# Exploring a nanobody interface with electron transfer flavoprotein regulatory factor 1

The target is electron transfer flavoprotein regulatory factor 1 from Stramenopiles, possibly a single domain of it: MHPLVRDLYKRLLTVGKEYPQGLDWVKSKAKPWIMQNAALTDEVDIKKKVAEGRFWVREMQSVIKLKKYRTLKKRYY

The starting binder is a 123-residue nanobody: QVQLQESGGGLVQAGGSLRLSCAASGRTDSISIMGWFRQAPGKEREFVTAIGLFSGATNYADSVKGRFTISRDNAKNTAYLQMNSLKPEDTAVYYCAGGELFDIRSVSGYDYWGQGTQVTVSS

The predicted pose of the binder on its target:
């Protein structure tokens, strides 16, 4: 497995611990993705998949921040 | 639950520009991603671009990088697709999609879809 793909998976799980859907949901989505890409060797393909994964991490972090904010403010509705 | 409505399609000459809009309504807190797909006659629906509604992060298909820009206005629950330097190959029905994380480049990653808007680029 390419180091960038492995490091991204670790990042997804770390951030996923706080995701509103829960870590099991995050694993259920990330595991198939990592398995499909574990054998990639072409650097262009790897960079594209890493870019997609970095999109996920950024969006997950922002969702987590918003949910923590709404919980503290009680402003879900 | 989430309703998506596209607008802004039309006929334009090659080299021209169009701006598509997609307004989201309903339970909009159930999506974290909005994307654009397109389908030309006789082809499969293909990914164009996506934006993270909370982060503003973007992802583009290679065929549109540098020509198309996705943006959002969260106050209006609306995503925009600015299409510049249009080519006849960009002719398609453009669909807005909404979903939650993962598979952002695949149709299966999106739960909600608009009706589509026709974009026609004449040479």
């Amino acid at each position: 497995m390419h180091p960038l793909v492995r490091d991204l998976y670790k990042r997804l799980l770390t951030v996923g611990k706080e995701y509103p859907q829960g870590l099991d949901w995050v694993k259920s989505k990330a595991k198939p993705w990592i398995m499909q890409n574990a054998a990639l060797t072409d650097e262009v393909d790897i960079k594209k998949k890493v870019a997609e994964g970095r999109f996920w991490v950024r969006e997950m972090q922002s969702v987590i921040k918003l949910k923590k904010y709404r919980t503290l403010k009680k402003r879900y509705y | 639950q989430v309703q998506l409505q596209e607008s802004g399609g039309g006929l334009v000459q090659a080299g021209g520009s169009l701006r598509l809009s997609c307004a989201a309504s309903g339970r909009t807190d159930s999506i974290s991603i909005m994307g654009w797909f397109r389908q030309a006659p006789g082809k499969e629906r293909e990914f164009v671009t996506a934006i993270g509604l909370f982060s503003g992060a973007t992802n583009y298909a290679d065929s549109v990088k540098g020509r198309f820009t996705i943006s959002r206005d969260n106050a209006k629950n609306t995503a925009y697709l600015q299409m510049n330097s249009l080519k006849p190959e960009d002719t398609a029905v453009y669909y807005c999609a909404g979903g939650e994380l993962f598979d952002i480049r695949s149709v299966s990653g999106y739960d909600y879809w608009g009706q589509g808007t026709q974009v026609t680029v004449s040479s």

The site is mostly helical. The binder's CDR2 lies along target F55, R58 and E59 and reaches toward L66, while CDR3 meets a largely aromatic patch that includes target Y19, W25 and W56. Residues are numbered sequentially along each chain, without an antibody numbering scheme.

All structures here are computed, as is every verdict on whether binding rises, falls or holds steady. Each candidate is made from, and compared with, the working design, the best one so far. Edits always name binder residues.

## CDR2 and the neighbouring loops

S30 in CDR1 has no steady partner. F54 in CDR2 rests on target E59, S62, V63 and L66, with a backbone hydrogen bond to E59. Does binding get worse or better with S30→L/F54→V?

Result: Better, most likely, and this becomes the working design. L30 finds no steady partner either, while V54 keeps everything except the packing against E59. Binder L101 gains target W56. The ring seems dispensable, though neither edit can be credited alone.

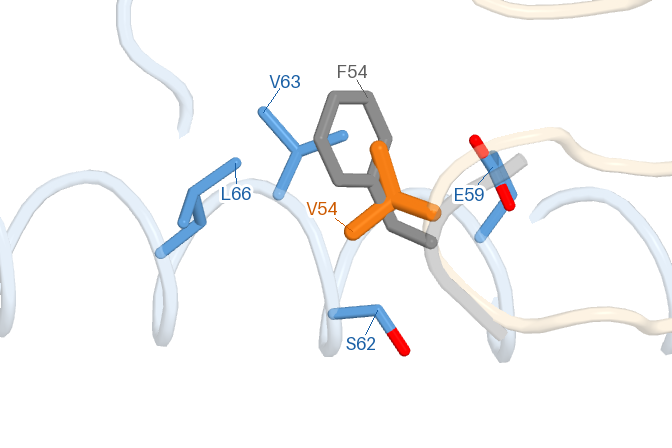
F54→V beside target E59, S62, V63 and L66, with the old side chain gray, the new one orange and target residues blue. Dashes in these pictures mark polar contacts in a single prediction; the description keeps to bonds found in a majority of the models.

V54 holds those contacts. In CDR3, E100 hydrogen-bonds to target Q21 and leans on W25, and R105 lies against target E52. Does V54→N/E100→F/R105→G lose or gain affinity?

Result: It is predicted to lose affinity. No reliable binding arrangement emerges. A polar asparagine may suit target V63 and L66 poorly, but any of the edits could be responsible.

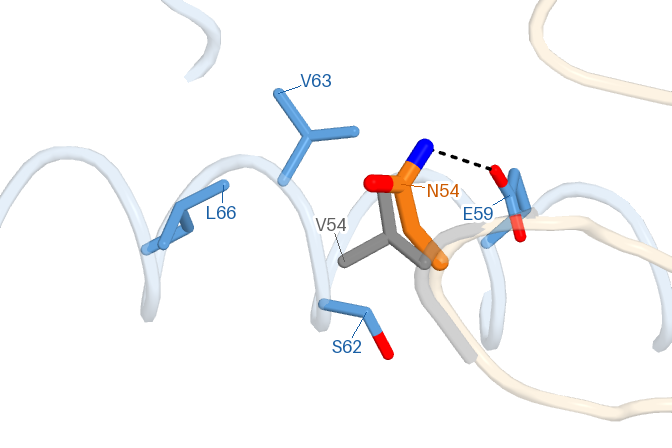
V54→N with target E59, S62, V63 and L66.

S32 in CDR1 and G52 and G56 in CDR2 only graze target E59, with G52 also brushing F55. Is S32→T/G52→N/G56→S a better binder, a worse one, or equivalent?

Result: A far worse binder, by prediction. Its placement on the target is uncertain. Replacing two glycines at once may crowd or strain CDR2.

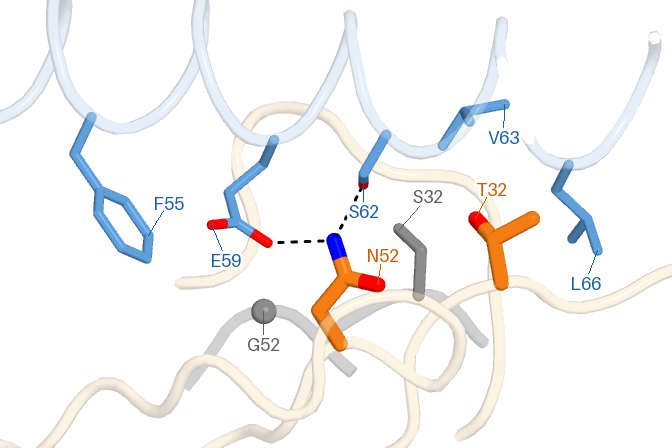
S32→T and G52→N with target F55, E59, S62, V63 and L66.

G56 has just that faint contact with target E59. Would G56→Q alone be a step backward?

Result: Yes, predicted binding worsens. Glutamine also just skims E59, so the contacts do not explain the loss. The loop may need a backbone shape that glycine adopts more easily.

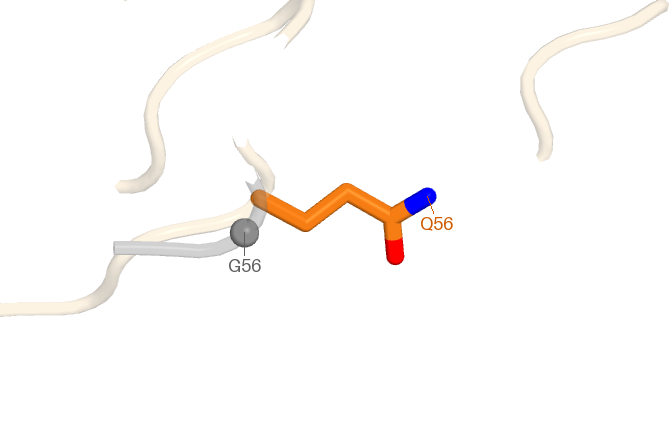
G56→Q, with no target residue near enough to be drawn.

In CDR3, D103 sits near the like charge of target E52, and I104 nestles against E52 and F55. What happens to binding with D103→E/I104→V?

Result: Binding is predicted to decrease. The complex cannot be modelled with confidence. Glutamate keeps the negative charge and valine offers less hydrophobic surface, and either could matter.

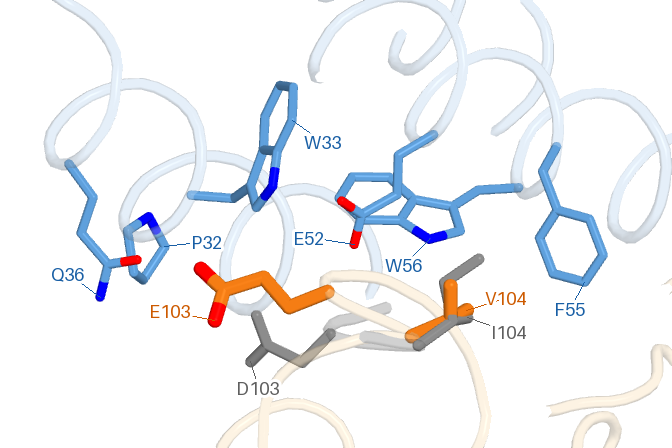
D103→E and I104→V near target W33, E52, F55 and W56.

## Around target F55 and E59

A57 in CDR2 rests against target F55 and R58. Does binding get worse or better with A57→P?

Result: Far worse, most likely. No dependable structure of the complex results. Proline restricts the backbone and removes its amide hydrogen, which may distort this end of CDR2.

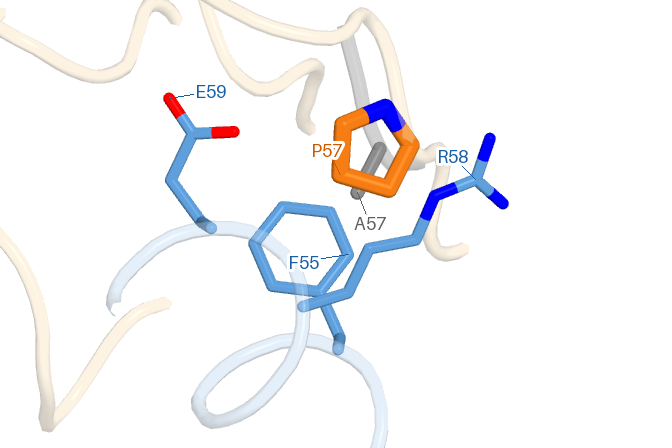
A57→P with target F55, R58 and E59.

Take the same A57, still against target F55 and R58. Does A57→V lose or gain affinity?

Result: It gains predicted affinity, and V57 joins the working design. Valine keeps both partners, and binder N59 now also meets F55. A slightly larger hydrophobic group probably covers the ring better, without proline's backbone constraints.

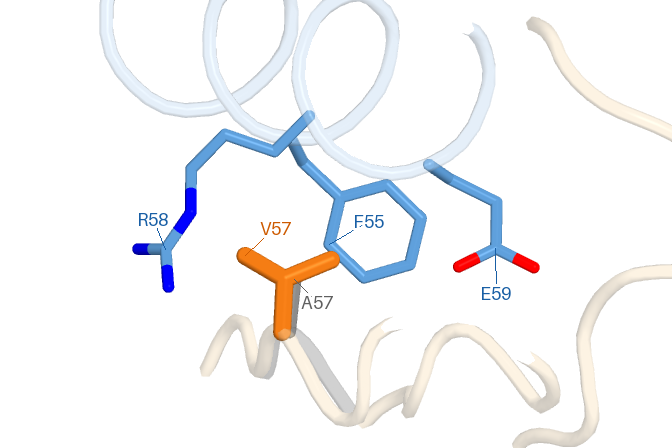
A57→V with target F55, R58 and E59.

G52 skims target F55 and E59, V54 lies on target S62, V63 and L66, and S106 in CDR3 has no steady partner. Is G52→Y/V54→I/S106→K better, worse, or equivalent?

Result: Far worse, as computed. The binder has no trustworthy position. Tyrosine in place of glycine is the most drastic edit and a plausible, unproven cause.

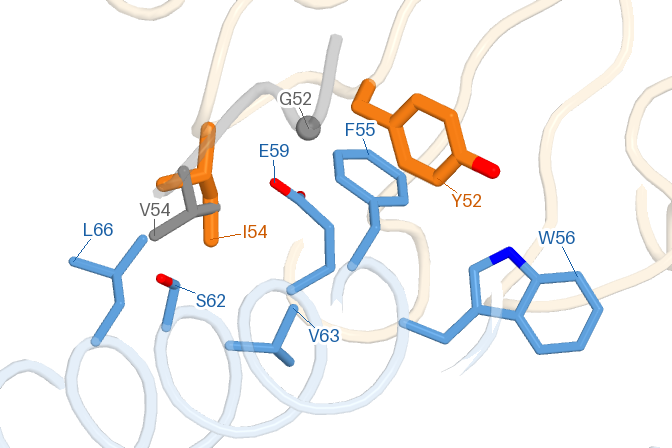
G52→Y and V54→I near target F55, E59, V63 and L66.

G52 sits at the fringe of target F55 and E59. Would G52→A, which adds only a methyl group, be a step backward?

Result: Yes, predicted binding worsens sharply. How this candidate would dock is unclear. With its present neighbours, position 52 may have little spare room.

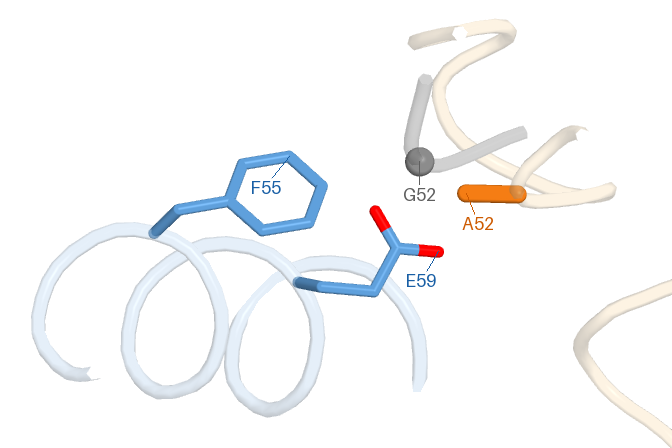
G52→A with target F55 and E59.

G56 grazes target E59, and R105 contacts target E52. What happens to binding with G56→R/R105→N?

Result: Expected binding decreases steeply. There is no reliable complex to inspect. Every replacement of G56 has accompanied a loss, though removing a positive charge beside E52 may contribute too.

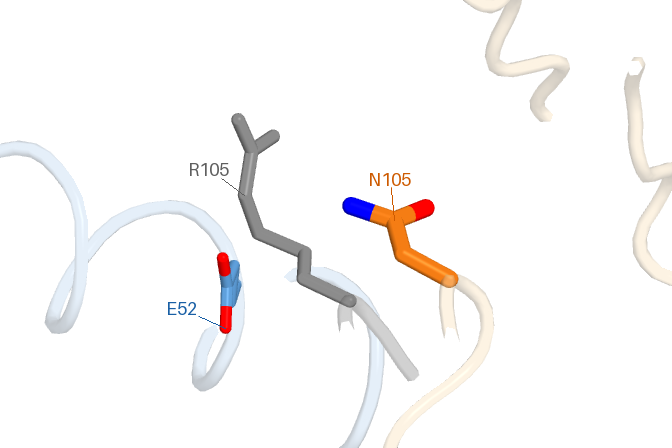
R105→N with target E52.

## CDR3 and the aromatic patch

F102 in CDR3 is surrounded by target L12, W25, K29, A30 and W56. Does binding get worse or better with F102→V?

Result: Worse, most likely. Valine reaches only K29 and W56. With no other edit to compensate, it probably leaves this hydrophobic patch underfilled.

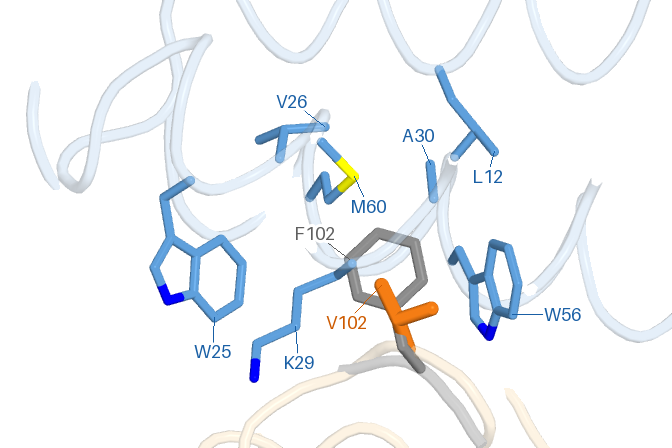
F102→V among target L12, W25, K29, A30 and W56.

G52 still brushes target F55 and E59, while E100 hydrogen-bonds to target Q21 and rests on W25. Does G52→A/E100→F lose or gain affinity?

Result: It loses affinity in the prediction. A52 meets F55 and E59, and F100 spreads over target Y19, W25, K29 and M60. Binder D111 gains a salt bridge to K29, but binder S55, V57 and N59 each lose a packing contact. Disruption around CDR2 may outweigh the gains in CDR3.

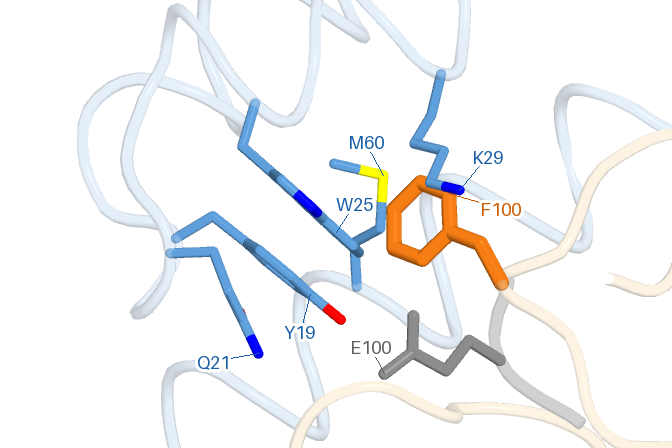
E100→F with target Y19, Q21, W25, K29 and M60.

E100 again contacts target Q21 and W25, F102 fills the patch between target L12 and W56, and D111 in CDR3 has no steady partner. Is E100→F/F102→V/D111→E better, worse, or equivalent?

Result: A better binder, by prediction, so all three edits enter the working design. The binder shifts, giving up the salt bridge from its D62 to target K48. F100 covers target Y19, W25, K29, W56 and M60, V102 makes backbone hydrogen bonds to target W33 and W56, and E111 forms a salt bridge with K29. Since F102→V hurts alone, the ring at 100 may be taking over part of the old ring's job.

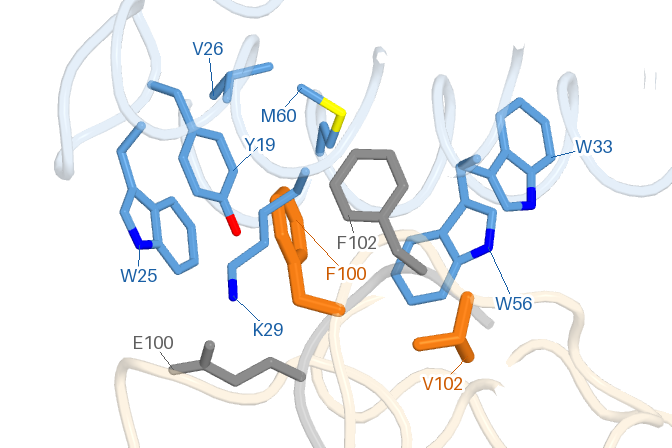
E100→F and F102→V near target Y19, W25, K29, W33, W56 and M60.

## CDR1 and CDR3 across the site

D29 in CDR1 now hydrogen-bonds to target Q21 through both backbone and side chain. I104 lies on target E52 and F55, with a backbone bond to E52. Would D29→E/I104→V be a step backward?

Result: Yes, modelled binding worsens greatly. E29 keeps only the backbone bond, V104 stops packing against E52, and binder V102 loses its bond to target W33. Side-chain length seems to matter at one or both positions.

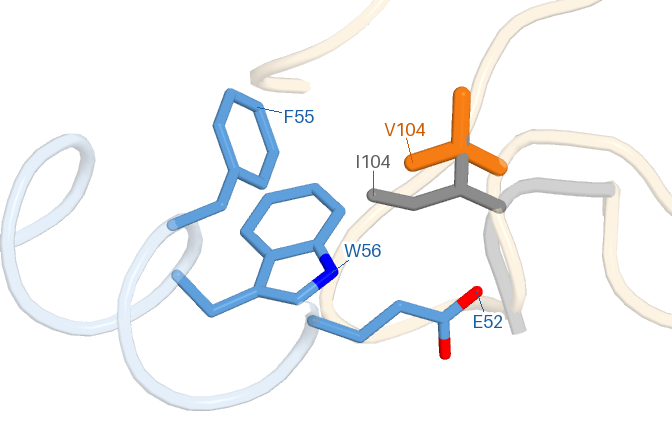
I104→V with target E52, F55 and W56.

S32 now hydrogen-bonds to target E59, I33 in CDR1 lies against target F55 and W56, and G52 skims F55 and E59. What happens to binding with S32→L/I33→V/G52→A?

Result: Predicted binding increases, and the working design takes all three edits. L32 and V33 settle on W56, A52 on F55, and binder L101 gains target W33. Binder L53 and V54 lose their backbone bonds to E59, so hydrophobic packing seems to outweigh them. The shifted binder or the smaller V33 may make room for the alanine that fared badly earlier.

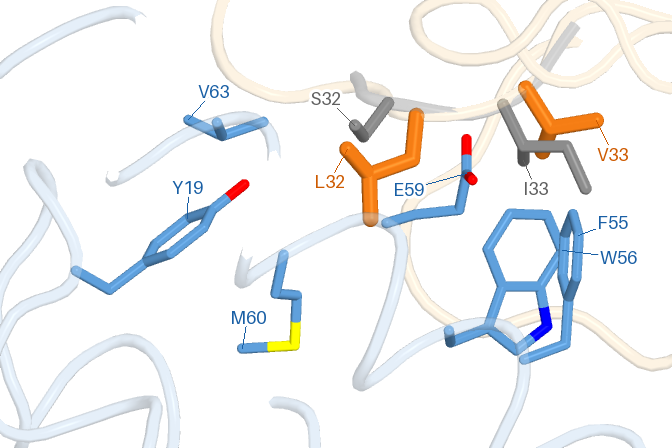
S32→L and I33→V near target F55, W56 and E59.

A52 rests on target F55, F100 covers target Y19, W25, K29 and M60, and S108 in CDR3 hydrogen-bonds to target Q36. Does binding get worse or better with A52→G/F100→V/S108→E?

Result: Far worse, most likely. G52 only grazes F55, V100 reaches target W56 but misses Y19 and M60, and E108 has no steady partner. The backbone bonds to target E59 return, apparently too little to offset these losses.

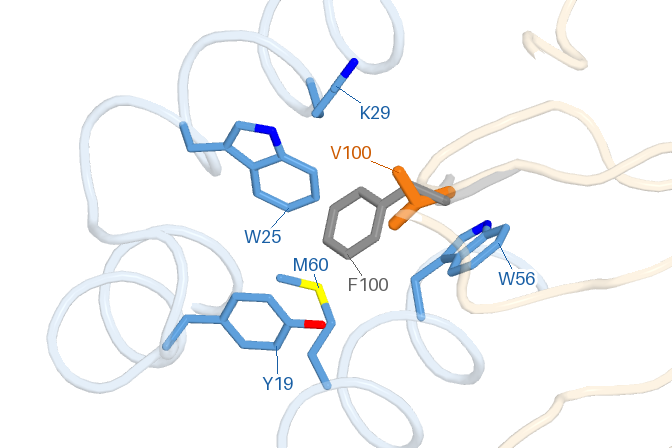
F100→V with target Y19, W25, K29, W56 and M60.

V102 lies against target W56 and bonds to it through the backbone, while E111 forms its salt bridge with target K29. Does V102→W/E111→Y lose or gain affinity?

Result: It is predicted to lose a great deal of affinity. W102 reaches target L12, A30, W33, G53 and W56, but loses the backbone bond, and binder L101 loses L12 and K29. Y111 touches K29 without pairing charges. Tryptophan may be displacing its neighbour, though the lost salt bridge could matter as much.

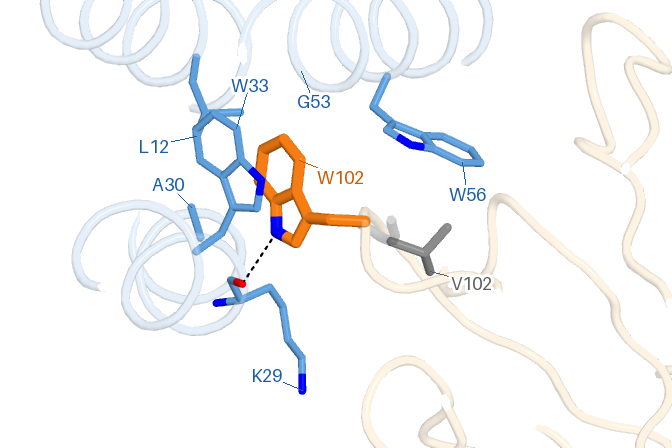
V102→W among target L12, K29, A30, W33, G53 and W56.

## What this target wants

The best design carries S30→L/S32→L/I33→V/G52→A/F54→V/A57→V/E100→F/F102→V/D111→E. It has a confidently modelled interface and is predicted to bind far better than the start: QVQLQESGGGLVQAGGSLRLSCAASGRTDLILVMGWFRQAPGKEREFVTAIALVSGVTNYADSVKGRFTISRDNAKNTAYLQMNSLKPEDTAVYYCAGGFLVDIRSVSGYEYWGQGTQVTVSS

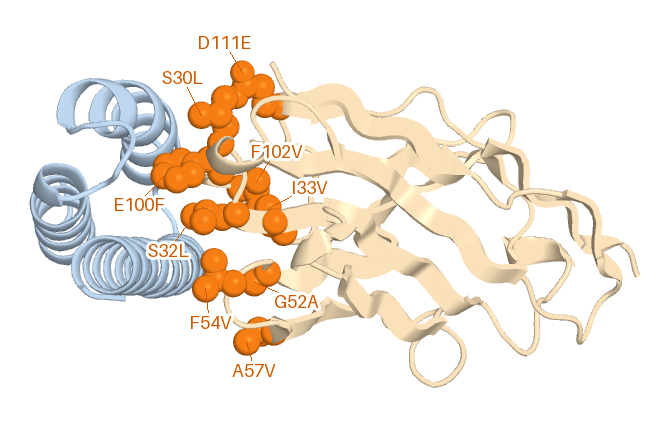
The final complex, with the target pale blue, the binder pale orange and side chains that differ from the start as orange spheres.

The predictions favor hydrophobic cover for the target's aromatic residues. Binder F100 lies across Y19, W25 and M60, and L101 reaches L12, A30 and W33. Aliphatic side chains at binder 32, 33, 102 and 104 gather around target W56, while small ones at 52 and 57 meet F55.

Around this core, they favor polar partners: binder D29 for target Q21, S55 for E59, S108 for Q36, and the acidic D103 and E111 for K49 and K29.

They argue against proline at 57, replacing G56, and large side chains at 52. Shortening I104 and putting tryptophan at 102 are also suspect, though each appears only alongside another edit. Above all, the predictions favor choosing neighbours together: A52 and V102 each lower computed binding when introduced alone, yet both belong to the best design.